Researcher: This site mixes greasy side chains with charged and amide groups, so a binder must cover the former without stranding the latter away from water. The target is a double-stranded DNA-binding domain containing protein from Trichomonas vaginalis, possibly just one domain, and the binder is a helical miniprotein.

Target: MNSQQQQQKAQEEKAKQMEEQRKAMLDKILSTEAKERLGRISLVKPEKSRLVEDLCLQMAQQNNLGAQISDAQLMEILNKVSASEQTHEVKIKHHGKADEAWDDDDEGW

Starting binder: SELEEKAQRLSAVLSRKMQRYQRLQAQLAEAEAEIERAEGEERERLKRRARRLKRSILMLIDSMIDLQEALTRVRAKIAEESQ

In silico complex, binder last:
């Protein structure tokens, strides 16, 4: 086995080890419901599924020294990523009346 | 190297937004607890604050998603150019 093949094998083993560590971390930070939802997303949009995983890992890593990410916060992020255009109608309405119409928002009319 | 500098900048911005997200969540939790104890005008003021915090949190989530997507694309391009 030449030096180039040895180096390539070592890189492949390192990459496999990193992917196993990634899966183990995701298993720790994701609820059963979140994993199931992410699984369905990965069948249709694997790039989006990977994006969500990366974001969750980044947040969990940053929060190991501070407050933990709640299950509700993780689900909120998953919902945002799975939707392409979810709140365009609501945003337009709030944008036009944000400064002056807050009283009526509470009253309900 | 140009791509690597861009990746470092995106990562730094994303990290700052994640820190702000956690601060806003803590502020929202505090406001919601105060609403339970408040009455009258103070209660209504706290409710308005909570609604503003919730909107800011949702906008921040959208921003973090966009940054993570951009960071992923830059890292993929760096890996492609290393080969």
């Amino acid at each position: 086995m030449n030096s180039q093949q040895q180096q390539q094998k070592a890189q492949e083993e390192k990459a496999k080890q990193m992917e196993e560590q990634r899966k183990a971390m995701l298993d720790k930070i994701l609820s059963t419901e979140a994993k199931e939802r992410l699984g369905r997303i990965s069948l249709v949009k694997p790039e989006k599924s990977r994006l969500v995983e990366d974001l969750c890992l980044q947040m969990a890593q940053q929060n190991n020294l501070g407050a933990q990410i709640s299950d509700a916060q993780l689900m909120e992020i998953l919902n945002k990523v799975s939707a392409s255009e979810q709140t365009h109608e609501v945003k337009i309405k709030h944008h036009g009346k944000a400064d002056e119409a807050w009283d009526d928002d509470d009253e309900g009319w | 190297s140009e791509l690597e500098e861009k990746a470092q900048r995106l990562s730094a911005v994303l990290s700052r937004k994640m820190q702000r997200y956690q601060r806003l969540q803590a502020q929202l939790a505090e406001a919601e607890a105060e609403i339970e104890r408040a009455e009258g005008e103070e209660r209504e003021r706290l409710k308005r604050r909570a609604r503003r915090l919730k909107r800011s949190i949702l906008m921040l989530i959208d921003s973090m998603i966009d940054l993570q997507e951009a960071l992923t694309r830059v890292r993929a391009k760096i890996a492609e150019e290393s080969q």

Modeller: All structures and outcomes here are model predictions, not experimental findings.

Researcher: What comes of the first trial, p.Ile61Tyr + p.Asp62Gln, in the binder's second helix?

Modeller: It ranks far worse than the start, which remains the running best. Ile61 originally rests against target Glu76, Ile77 and Lys80, while Asp62 forms salt bridges with target Lys80 and Lys91. The variant has no reliable pose. Added bulk, lost charge or both could be responsible.

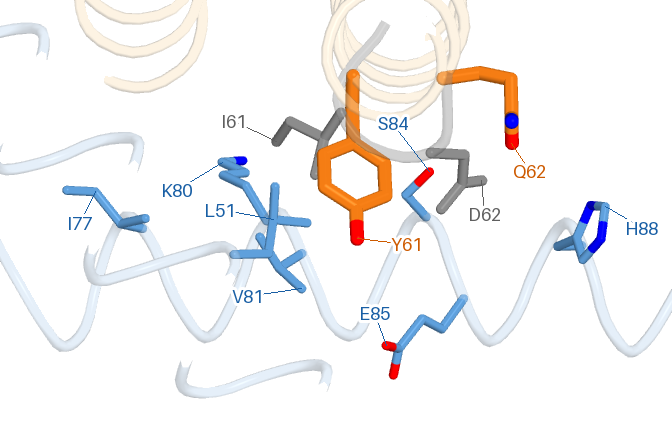
The p.Ile61Tyr + p.Asp62Gln site near target Ile77, Lys80 and Val81, with old side chains gray, new ones orange and target residues blue. Only one of the repeated predictions is pictured each time, with dashes for its possible hydrogen bonds; the text follows the consensus of the predictions, so the two can differ.

Researcher: And p.Asp62Leu alone?

Modeller: That ranks worse, and the model cannot place it confidently. Leucine is uncharged, so losing the pairing with the target's lysines is a plausible cause.

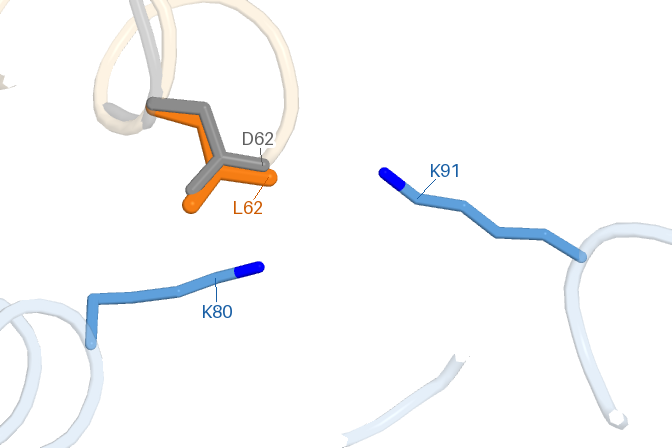
The p.Asp62Leu variant overlaid on the earlier pose, with target Lys80 and Lys91.

Researcher: What about p.Gln22Asn, in the first helix?

Modeller: The ranking is about level, so Gln22 stays. The shorter amide hydrogen-bonds to target Asn63 where glutamine only lies against it, but the pose shifts and binder Gln25 loses touch with target Gln73. These may cancel out.

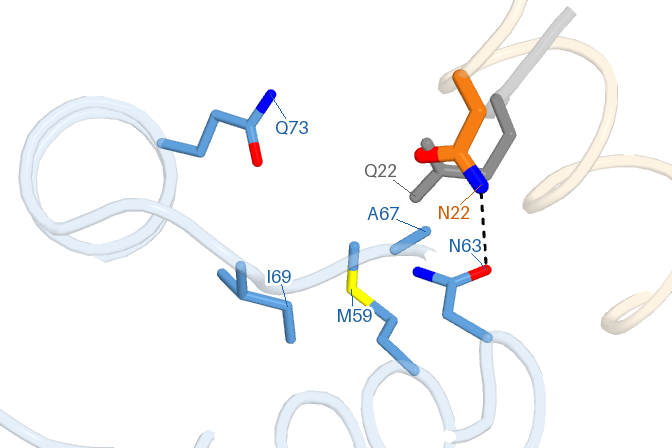
The p.Gln22Asn site with target Met59, Asn63 and Gln73.

Researcher: How does p.Arg48Ala fare, in the second helix?

Modeller: It makes no real difference and is not kept. Neither side chain touches the target consistently.

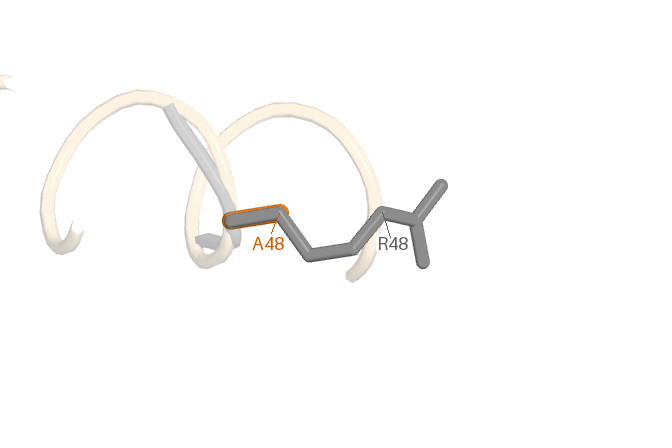
The p.Arg48Ala site, with no target residue close enough to draw.

Researcher: And p.Arg48Ile?

Modeller: Again the ranking holds steady, and Arg48 stays. Isoleucine is also clear of the interface. Elsewhere, binder Tyr21 gains a hydrogen bond to target Glu76, while binder Gln25 leaves target Gln73 and binder Asp62 loses its bridge to target Lys91.

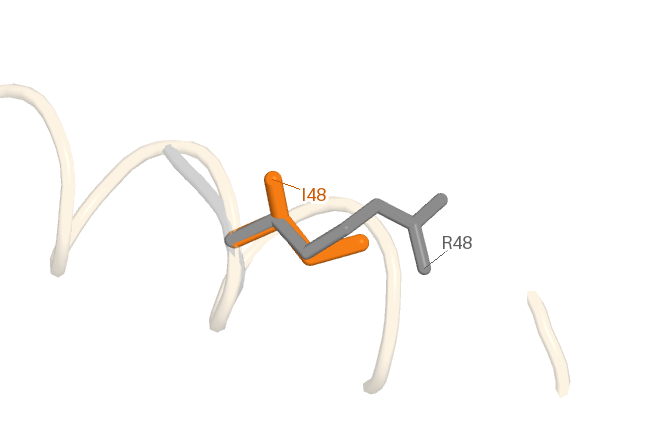
The p.Arg48Ile site, with no target residue nearby.

Researcher: What happens with p.Ser15Gln + p.Gln68His, one swap in each helix?

Modeller: The pair is less likely to bind, by the model. In the running best, Ser15 hydrogen-bonds to target Gln62, and Gln68 lies across target Leu51, Asp54 and Leu55. A longer chain or a rigid ring might fit poorly, but the variant's pose is uncertain and neither swap can be singled out.

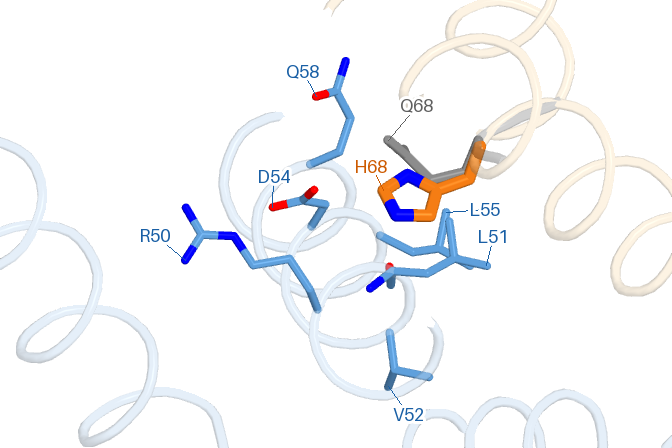
The p.Gln68His swap overlaid on the earlier pose, with target Leu51, Asp54 and Leu55.

Researcher: And p.Arg51Trp + p.Glu69Tyr, both in the second helix?

Modeller: They rank worse. Binder Arg51 has no regular partner, whereas Glu69 touches target Leu51. That makes the tyrosine a suspect, though without a dependable pose or separate trials, either aromatic could be the cause.

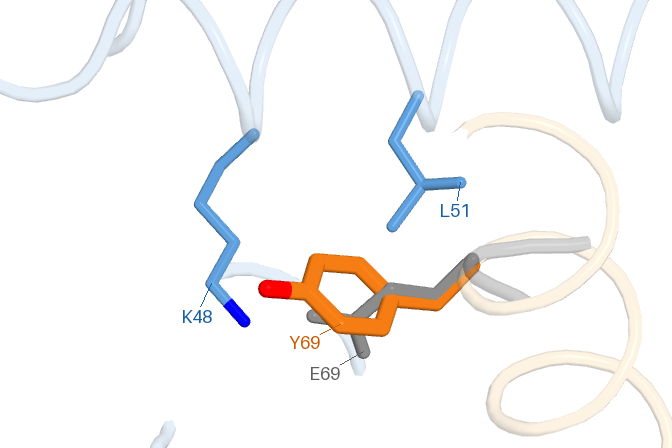
The p.Glu69Tyr swap overlaid on the earlier pose, with target Lys48 and Leu51.

Researcher: What does p.Met18Ile do, in the first helix?

Modeller: It ranks better and becomes the running best. Methionine touches target Leu55, Gln58, Met59 and Gln62; isoleucine, in a shifted pose, keeps these except Leu55. Extra contact therefore isn't the explanation. Perhaps the stiffer, branched side chain covers this patch with less freedom to lose on binding.

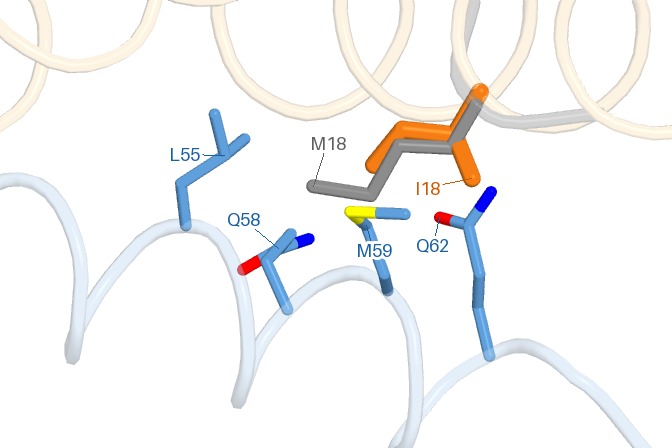
The p.Met18Ile site with target Leu55, Gln58, Met59 and Gln62.

Researcher: With Ile18 in place, what about nearby p.Arg16Tyr?

Modeller: The ranking is essentially unchanged, so Arg16 remains. The pose moves, but neither residue settles against the target.

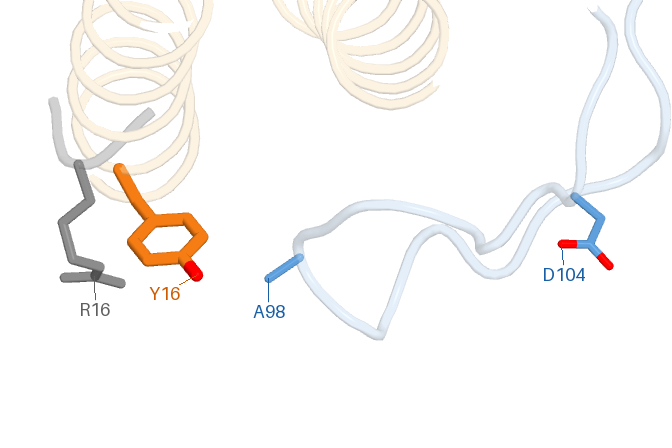
The p.Arg16Tyr site with target Ala98 and Asp104.

Researcher: And p.Gln25Trp, further along that helix?

Modeller: By the model, this design is more likely to bind, and it takes over as the running best. Glutamine only grazes target Gln73 and Glu76, while tryptophan lies against both and reaches Ala72. Its broad ring probably covers helix surface that glutamine leaves exposed.

As the pose adjusts, binder Tyr21 gains a hydrogen bond to the backbone of target Gln73 and contact with Ile77, and binder Leu58 meets target Glu76. There are losses too: binder Asp62 and Ile65 stop packing against target Lys80, although Asp62 keeps its salt bridge there, and binder Glu69 loses a bridge it has in the preceding design to target Lys48.

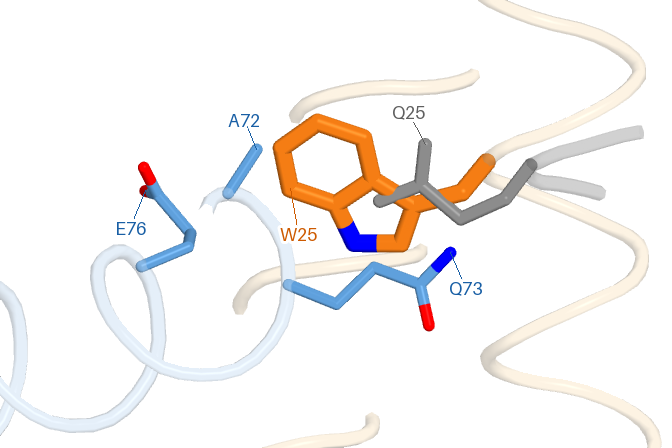
The p.Gln25Trp site with target Ala72, Gln73 and Glu76.

Researcher: How does p.Asp62Asn fare on that background?

Modeller: It ranks worse. The pose shifts, and asparagine touches target Lys80 without forming aspartate's salt bridge. Their shapes are nearly identical, so the negative charge appears to matter, which also fits the leucine and glutamine variants here.

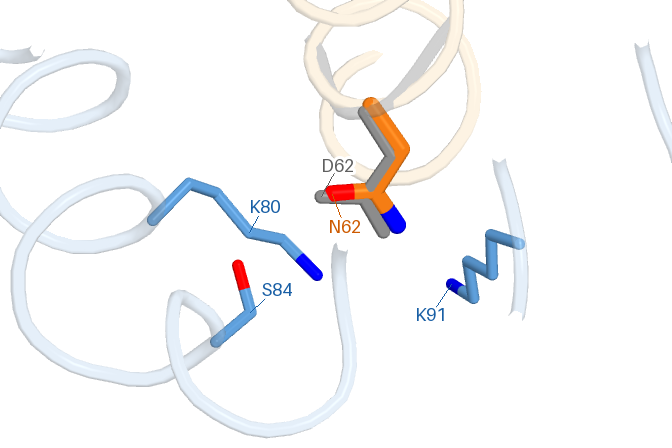
The p.Asp62Asn site with target Lys80, Ser84 and Lys91.

Researcher: And p.Glu69Ile?

Modeller: That is far less likely to bind, by the model. Both side chains touch target Leu51, and in the altered pose binder Leu14 even gains contact with target Gln58. The contacts don't explain the drop. Glutamate may offer a general attraction to nearby lysine, or support the binder's helix better.

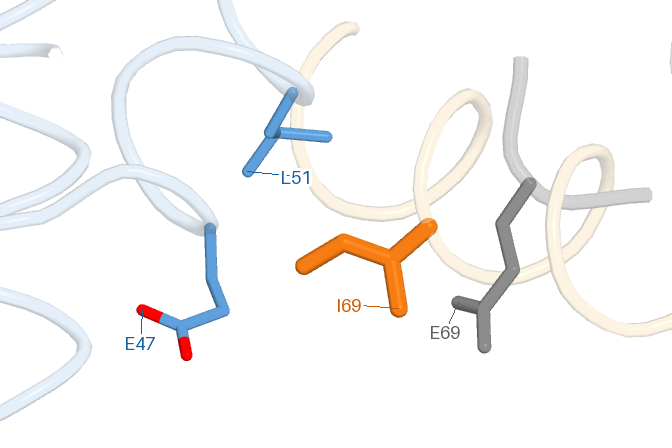
The p.Glu69Ile site with target Glu47 and Leu51.

Researcher: What about p.Met64Leu, in the same helix?

Modeller: It ranks about the same, so Met64 stays. Either hydrophobic side chain rests on target Leu55. The pose changes, bringing binder Arg20 into a salt bridge with target Asp106 and binder Leu67 against target Trp102, with no clear benefit.

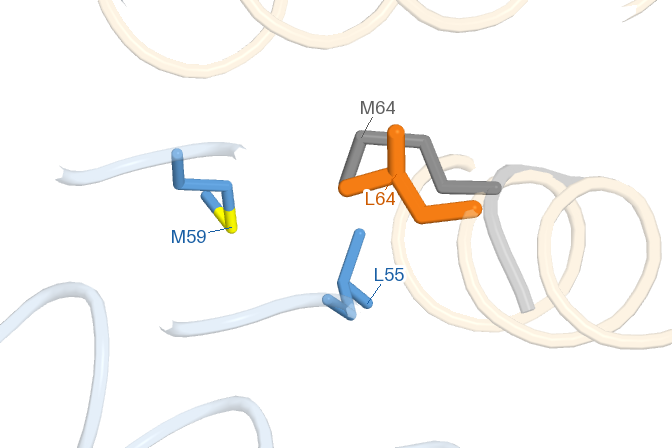
The p.Met64Leu site with target Leu55 and Met59.

Researcher: And p.Leu58Ser, earlier in that helix?

Modeller: Neither better nor worse, and it is not adopted. Leucine lies against target Glu76 and Lys80. In a shifted pose, the residue instead hydrogen-bonds to Lys80 through both side chain and backbone, so polar bonding seems able to replace packing here.

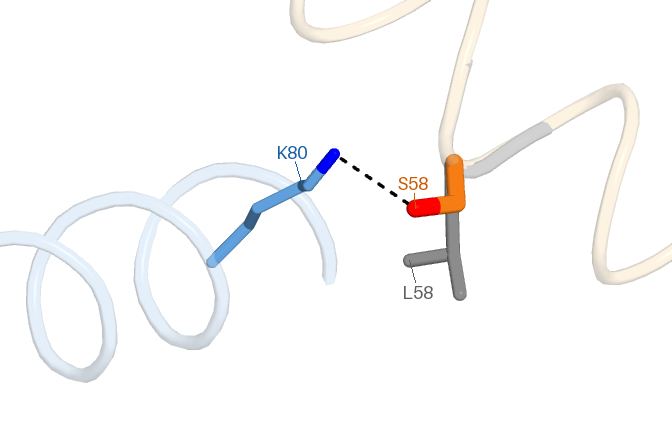
The p.Leu58Ser site with target Lys80.

Researcher: What comes of p.Ser11Gln + p.Leu58Gln, one in each helix?

Modeller: Together they rank better, and both enter the running best. Binder Ser11 has no steady partner, but the longer Gln11 hydrogen-bonds to target Gln58. With the pose adjusted, the binder's own Gln58 preserves leucine's contact with target Lys80 and hydrogen-bonds to target Glu76. Glutamine's reach and polar tip plausibly suit both places, but the gain cannot be assigned to either alone.

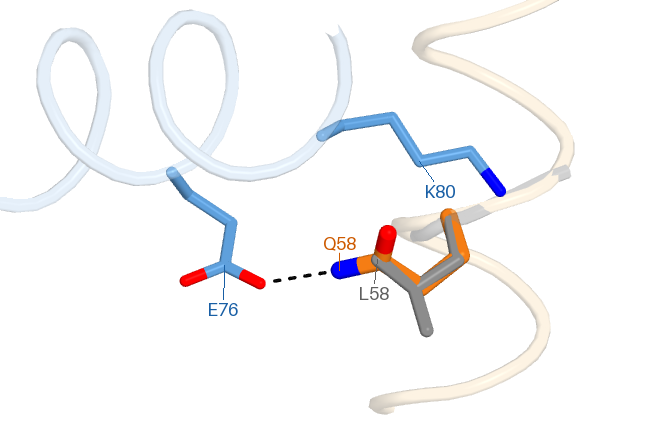
The p.Leu58Gln site with target Glu76 and Lys80.

Researcher: And p.Glu69Ile + p.Thr72Lys, about a helical turn apart?

Modeller: This combination ranks far worse. Ile69 still touches target Leu51, but Lys72 gives up threonine's contact with that leucine and only brushes target Glu47. The pose moves, parting binder Tyr21 from target Ile77 and binder Gln22 from target Asn64. Since p.Glu69Ile alone causes a large drop on an earlier background, the lysine need not be responsible.

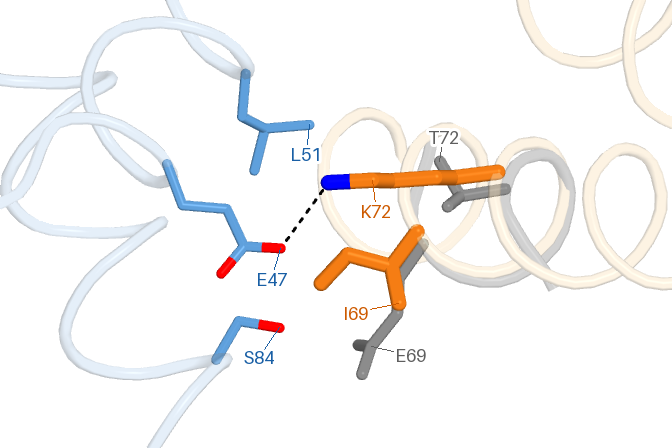
The p.Glu69Ile + p.Thr72Lys site with target Glu47, Leu51 and Ser84.

Researcher: What does p.Glu36Arg do, late in the first helix?

Modeller: The model finds it less likely to bind. Neither residue holds a contact with the target, though the pose shifts and binder Gln22 loses target Asn64. Reversing the charge might act indirectly, but local contacts offer no explanation.

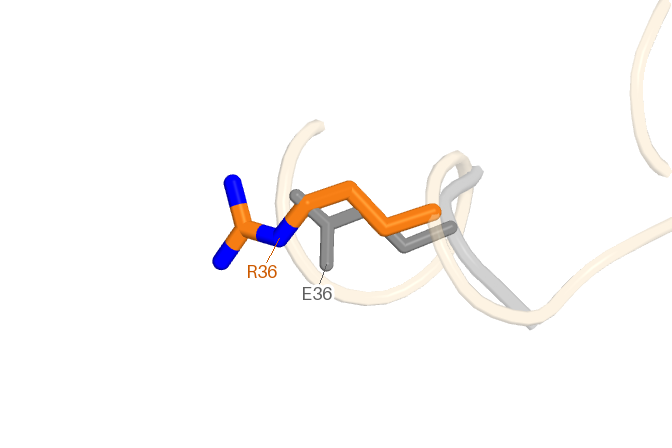
The p.Glu36Arg site, with no target residue close enough to draw.

Researcher: Which design comes out best overall?

Modeller: The one carrying p.Ser11Gln + p.Met18Ile + p.Gln25Trp + p.Leu58Gln. It ranks far better than the start, and its interface is predicted with confidence.

Final binder: SELEEKAQRLQAVLSRKIQRYQRLWAQLAEAEAEIERAEGEERERLKRRARRLKRSIQMLIDSMIDLQEALTRVRAKIAEESQ

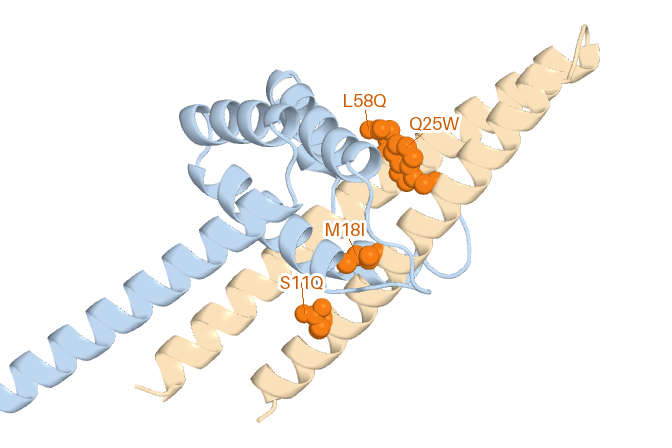
The whole final complex, with the target pale blue, the binder pale orange and side chains that differ from the start as orange spheres.

Researcher: So what does this target want from a binder?

Modeller: On the binder's first helix, the predictions favor compact, branched Ile18 against target Met59 and its neighboring glutamines, and a broad aromatic at position 25 over target Ala72, Gln73 and Glu76. Binder Tyr21 sits between them, combining packing with a backbone hydrogen bond. Glutamines at binder positions 11 and 58 are favored as a pair, bonding to target Gln58 and Glu76 respectively.

On the second helix, they favor a negative charge at position 62 facing target Lys80, and keeping Glu69 beside target Leu51. Binder Ile61 covers target Ile77, Gln68 spans target Leu51 to Leu55, and position 64 accepts methionine or leucine against that Leu55.

Avoid neutralizing binder Asp62, placing isoleucine at 69 or reversing the charge of Glu36. Rings at binder positions 61, 68 and 69 are doubtful, though each appears only alongside another swap. Replacing binder Arg16 or Arg48, which make no steady contact, brings no predicted gain.